The surface that this nanobody covers on the C-terminal domain of rat glutathione S-transferase alpha-4 is made of helices and their neighbouring loops. It is rich in methionine, branched aliphatic and aromatic side chains, with charged and polar groups set among them.

The target sequence is: DLKERVRIDMYADGTQDLMMMIIGAPFKAPQEKEESLALAVKRAKNRYFPVFEKILKDHGEAFLVGNQLSWADIQLLEAILMVEEVSAPVLSDFPLLQAFKTRISNIPTIKKFLQPGSQRKPPP

The starting nanobody is: QVQLVESGGGMVQPGGSLRLSCAASGFTGIPRYMSWVRRAPGKGPEWVSVIFRLLGSTSYADSVEGRFTISRDNAKNTLYLQMNSLKPEDTALYYCARRYFLYGNLEPYWGQGTQVTVSS

Residues are numbered sequentially along each chain, with no antibody numbering scheme. All structures and binding outcomes here are computed predictions, and none comes from an experiment. Each mutant is built on the running best, initially the starting nanobody, and is compared with it.

N105->L, in CDR3, is predicted to weaken binding. The asparagine has no consistent contact with the target, and the leucine mutant cannot be placed on the target reliably, so the contacts offer no explanation. The binder keeps N105.

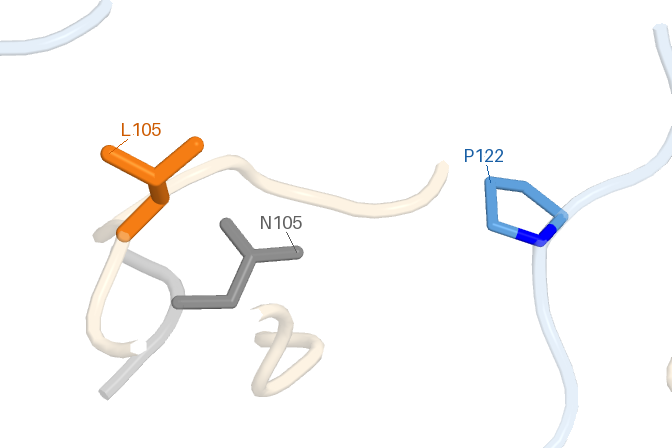
N105->L is shown near target P122, with the old side chain in gray, the new one in orange and target residues in blue. Throughout, dashed lines are the polar contacts of just the one model drawn; only those that persist from model to model count as bonds in the text.

F101->K, also in CDR3, leaves computed binding about where it was. The phenylalanine only grazes target E85 and Q119, and the lysine finds no lasting partner, while binder F52 gains contact with target M82. The ring seems to contribute little in this pose, and the running best stands.

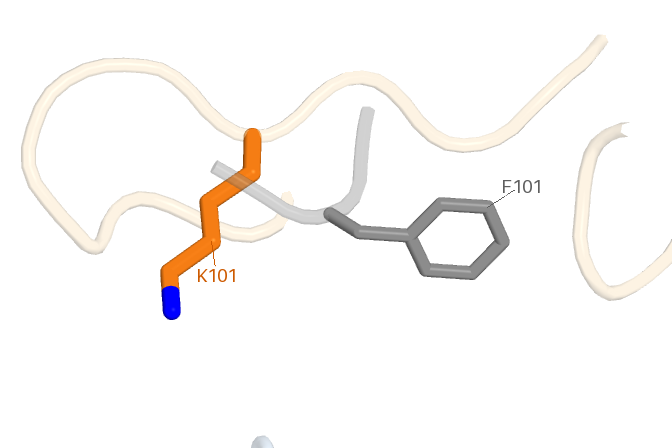
F101->K is shown with the old binder laid onto the new pose and no target residue near enough to draw.

The CDR3 pair R99->N/Y109->V makes little difference to predicted affinity. Binder R99 forms a salt bridge with target E85, and binder Y109 rests against target P123; neither replacement holds a contact, and the pose shifts. These interactions may be dispensable, or the shift may make up for them. The pair is not kept.

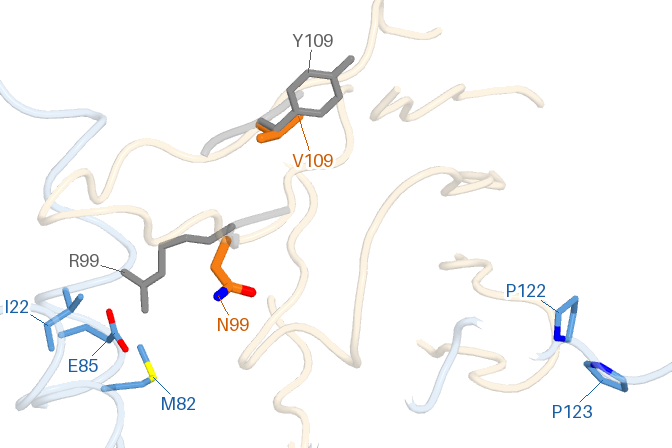
R99->N/Y109->V is shown with target I22, M82, E85, P122 and P123.

With G29->S in CDR1, computed binding goes down. Glycine brushes target G117, and serine brushes target P116 and Q115 instead, too small a change to explain the result. The loop may need the backbone freedom of glycine, which stays.

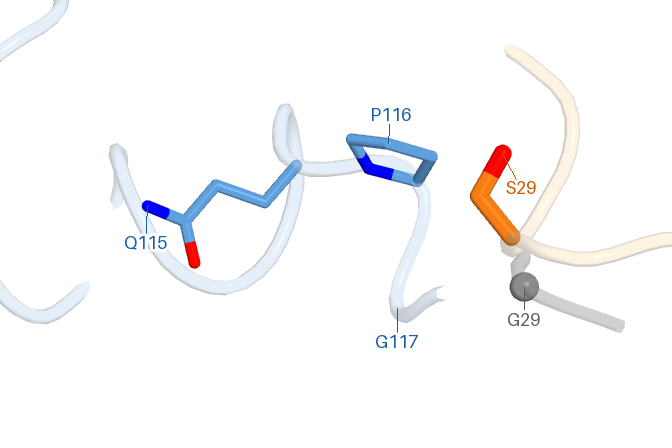
G29->S appears beside target Q115, P116 and G117.

L55->G/L106->V gives a poorer predicted binder. In CDR2, L55 lies against target W71, I74 and Q75, while L106 in CDR3 meets target E85 and V86. With both shortened, no dependable pose emerges. Lost hydrophobic contact is a likely cause, though it cannot be assigned to either position, and both leucines remain.

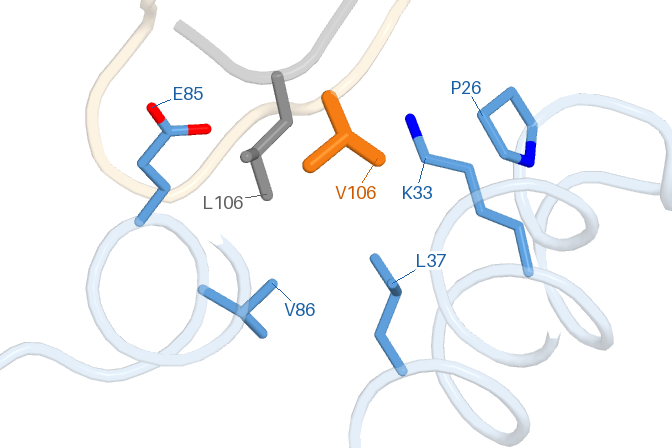
L106->V is shown with target P26, K33, L37, E85 and V86.

R53->L, in CDR2, is predicted to strengthen binding. The arginine hydrogen-bonds to the backbone of target F113 and lies against both that residue and target L114. Leucine keeps only the nonpolar contact with target F113, and binder L54 loses touch with target E78. The contacts alone do not explain the gain, but a compact, uncharged side chain may suit this hydrophobic patch better. L53 joins the running best.

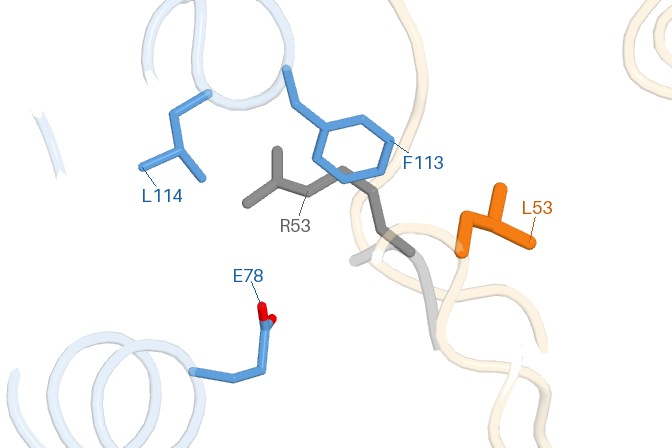
R53->L is shown among target E78, F113 and L114.

Y100->I/F101->N, in CDR3, is expected to bind about as well as the running best. Binder Y100 contacts target Q119 and binder F101 now contacts target E85, whereas both replacements merely skim target Q119. Binder L106 also loses target L37. Neither ring appears essential in this setting, and the pair is not carried forward.

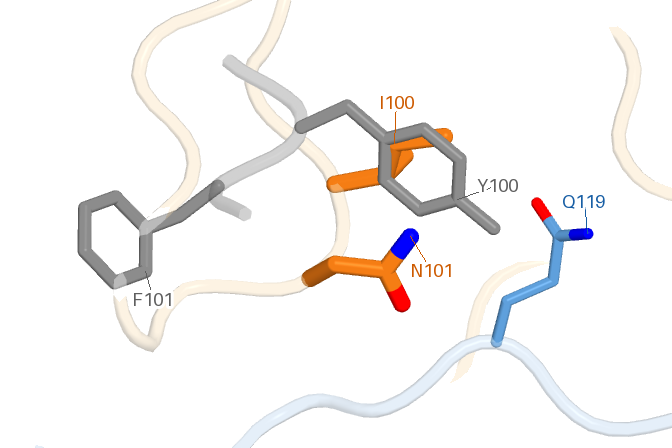
Y100->I/F101->N is shown near target Q119, with the old binder laid onto the new pose.

With S57->R in CDR2, predicted affinity rises. Serine has no regular partner, but arginine reaches target D13 to form a salt bridge, lies along target Q16 and Q75, and hydrogen-bonds to the latter. Binder S59 gains a hydrogen bond to target Q16 and binder F52 gains target Q16 and M82, although binder R32 loses its salt bridge to target E78. In this background, engaging the polar patch seems to help the surrounding loop as well. R57 is carried forward.

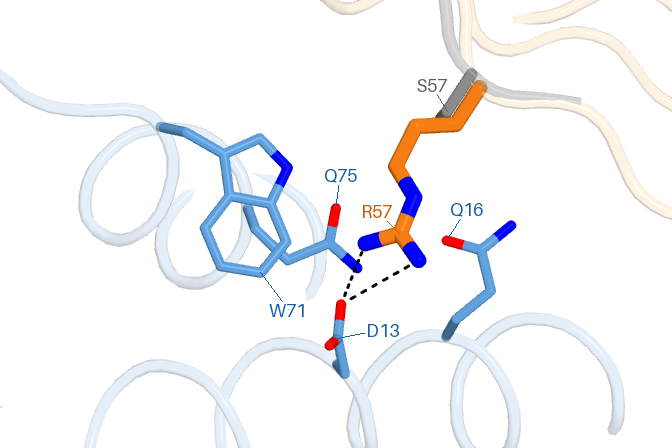
S57->R is shown with target D13, Q16, W71 and Q75.

R57->H is expected to be a weaker binder. Histidine still hydrogen-bonds to target Q75 and leans on target W71, but it is shorter and mostly neutral, and the links to target D13 and Q16 disappear. Binder S59 also loses its hydrogen bond to target Q16, and binder F52 loses target M82, so the cost may be spread across the loop. Arginine stays.

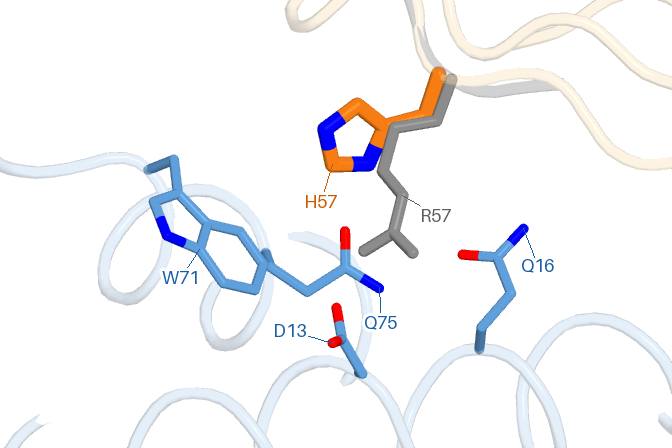
R57->H is drawn against target D13, Q16, W71 and Q75.

For G26->S/R57->M, computed binding drops sharply. In CDR1, serine gives up the glycine's faint contact with target Q119. Methionine still touches target Q16 but makes neither the salt bridge to target D13 nor the hydrogen bond to target Q75. Binder F52 and S59 both lose target Q16, although binder R32 regains its bridge to target E78. A long nonpolar chain may fit this polar patch badly, but neither substitution is tested alone. Both are dropped.

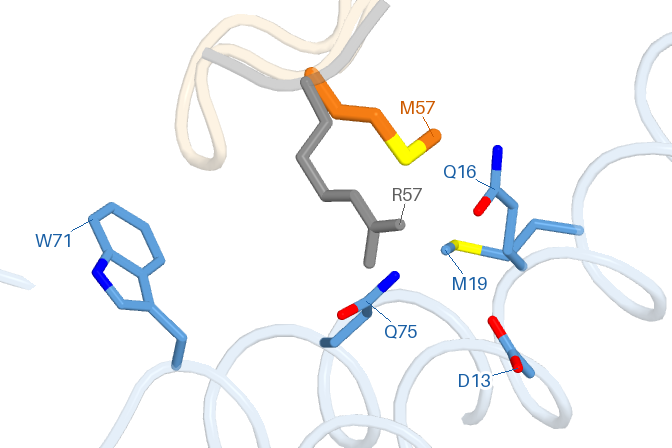
R57->M is shown with target D13, Q16, M19, W71 and Q75.

V50->F, in CDR2, lowers predicted affinity. Valine contacts target M20, and phenylalanine extends to target I23 as well. Binder R32 recovers its bridge to target E78, but binder F52 loses target M82 and binder R57 no longer lies against target Q75. The larger ring may win its own contact at the expense of its neighbours. V50 is retained.

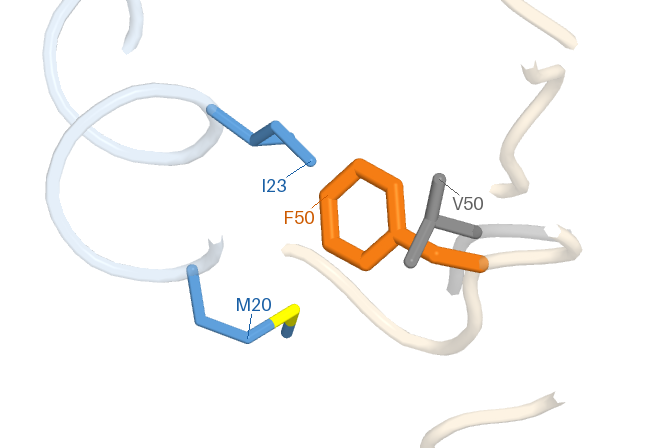
V50->F appears next to target M20 and I23.

L54->V, in the same loop, has essentially no effect on computed binding. Leucine touches target I74, I110 and F113; valine lets go of target I110 and keeps the others. A smaller hydrophobic side chain apparently covers what matters here. The running best keeps L54.

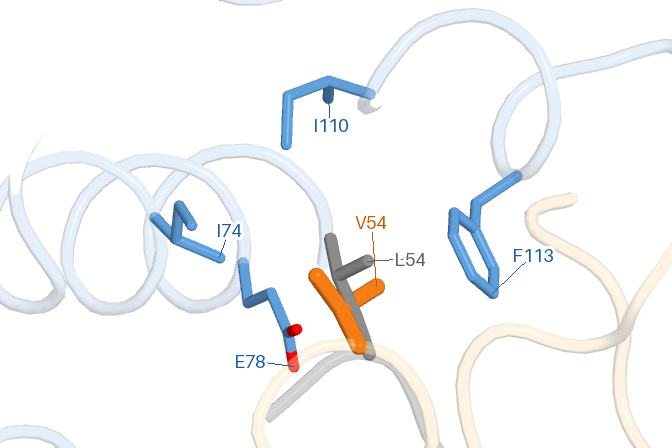
L54->V is shown among target I74, E78, I110 and F113.

L55->D makes a far poorer predicted binder. Of the leucine's contacts with target W71, I74 and Q75, aspartate keeps only the tryptophan, and it brings a negative charge close to target E78. Binder R57 also loses its salt bridge to target D13. Lost hydrophobic packing and charge repulsion probably act together, outweighing new contacts elsewhere, such as binder Y100 with target P122. The substitution is discarded.

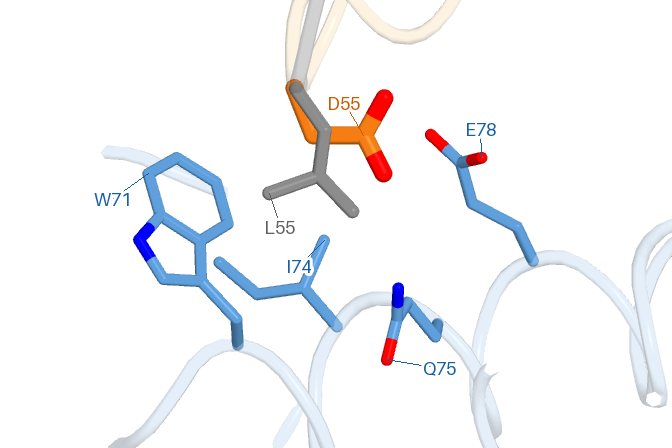
L55->D is drawn with target W71, I74, Q75 and E78.

With R99->Y in CDR3, computed binding goes up. The arginine's salt bridge to target E85 gives way to an aromatic ring set against target I23 and F27. Binder F52 gains target M20, and binder V2 and Y100 reach target P122. The earlier mutant containing N99 shed the same bridge with no net change, which suggests that the benefit comes from what tyrosine adds. Y99 enters the running best.

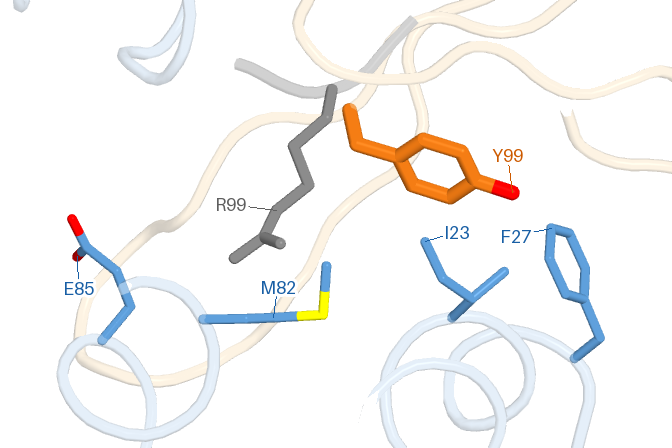
R99->Y is shown with target I23, F27, M82 and E85.

P31->I/P108->V is expected to be a stronger binder. In CDR1, P31 has no stable contact, and isoleucine only just reaches target F113 and Q119. In CDR3, valine sits on target P26 and F27, as proline did. The pose shifts: binder R32 bridges to target E78 again, binder Y99 gains target P26 and binder F101 gains target V86, while contacts with target P122 fall away. Replacing the prolines may let the loops settle differently, but the credit cannot be divided. Both substitutions are kept.

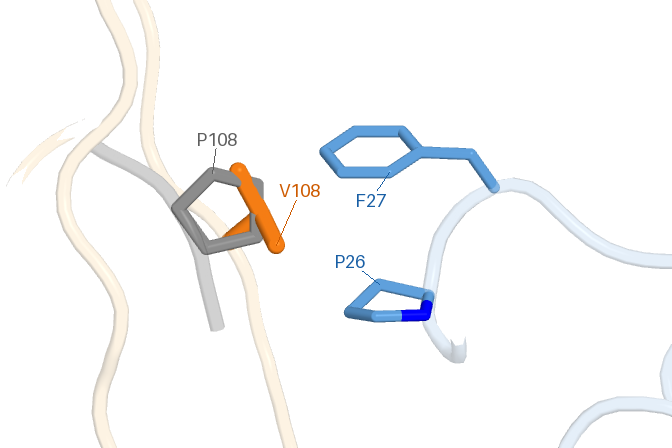
P108->V appears beside target P26 and F27.

L54->D, back in CDR2, is predicted to weaken binding. Aspartate still touches target I74 and F113, but its carboxylate lies near that of target E78. Valine was tolerated with the same partners, so the likely problem is a negative charge in a hydrophobic site beside another acid. Leucine remains.

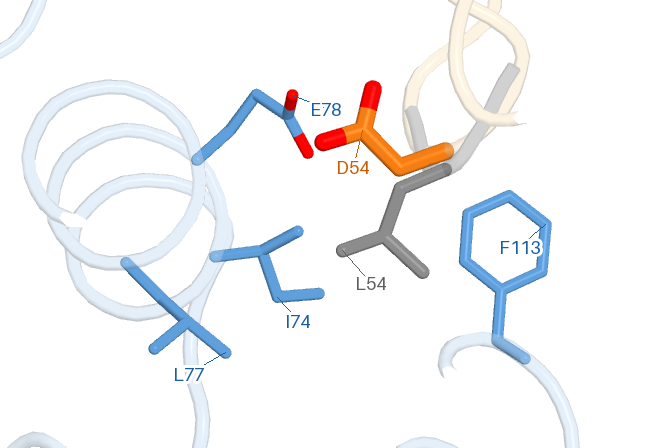
L54->D is shown among target I74, L77, E78 and F113.

After R57->T, predicted affinity is about the same. Arginine has a salt bridge to target D13 and hydrogen bonds to target Q16 and Q75, while threonine makes no persistent contact, so the contacts do not account for the tie. The binder may depend less on this patch since its CDR1 and CDR3 substitutions, or a small polar residue may be easier to accommodate than histidine or methionine. R57 stays.

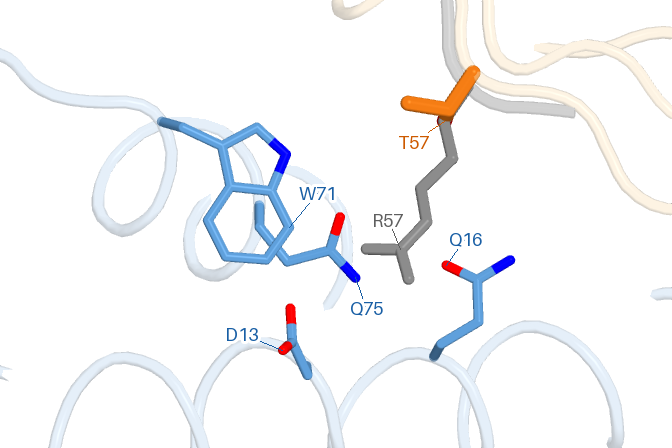
R57->T is drawn with target D13, Q16, W71 and Q75.

With Y99->F, predicted affinity falls. Both rings lie against target I23, P26 and F27, but in the current pose the tyrosine hydroxyl also hydrogen-bonds to the backbone of target I23. In the mutant, binder V50, L106 and V108 lose target I23, L37 and F27 respectively, though some contacts form elsewhere. The hydroxyl plausibly holds this part of the interface in register, and Y99 is retained.

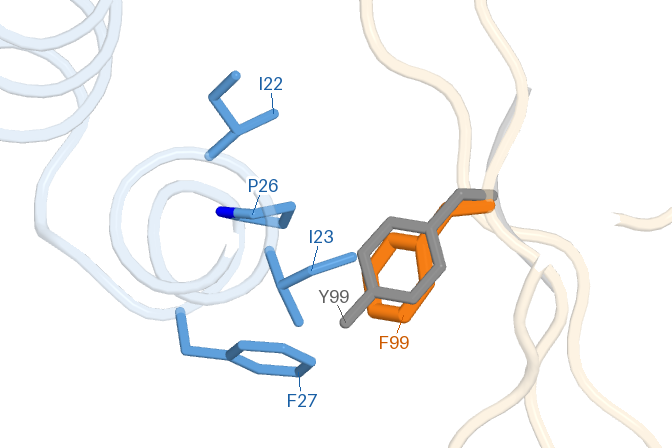
Y99->F is shown with target I22, I23, P26 and F27.

The best design overall carries P31->I/R53->L/S57->R/R99->Y/P108->V and is a far better predicted binder than the starting nanobody.

Its sequence is: QVQLVESGGGMVQPGGSLRLSCAASGFTGIIRYMSWVRRAPGKGPEWVSVIFLLLGRTSYADSVEGRFTISRDNAKNTLYLQMNSLKPEDTALYYCARYYFLYGNLEVYWGQGTQVTVSS

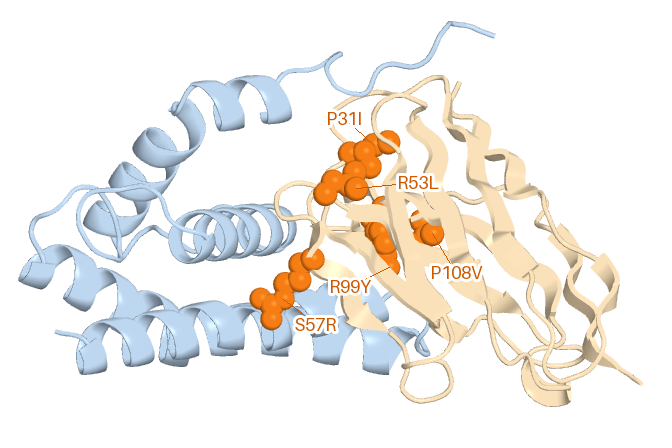
The whole final complex shows the target in pale blue and the binder in pale orange, with side chains that differ from the start as orange spheres.

Against this target, the predictions favor hydrophobic side chains at binder positions 53 to 55, covering target W71, I74 and F113. Leucine suits each, and valine also serves at 54. They favor tyrosine at binder position 99, with its ring on target I23, P26 and F27 and its hydroxyl bonded to the target backbone. Arginine at binder position 57 suits the polar patch of target D13, Q16 and Q75, although threonine does about as well in the best design. Binder I31 and V108 are favored as a pair.

Other modelled contacts come from positions that are never varied. The binder's framework residues V37, P45, W47 and W110 surround target F27, binder Y33 and F52 lie on target I23 and M82, and binder R32 pairs with target E78 and E85.

In the binder, the predictions argue against aspartate at 54 and especially 55, both near target E78. They also disfavor phenylalanine at 50 or 99, histidine at 57, serine at 29, leucine at 105, and the pairs L55->G/L106->V and G26->S/R57->M.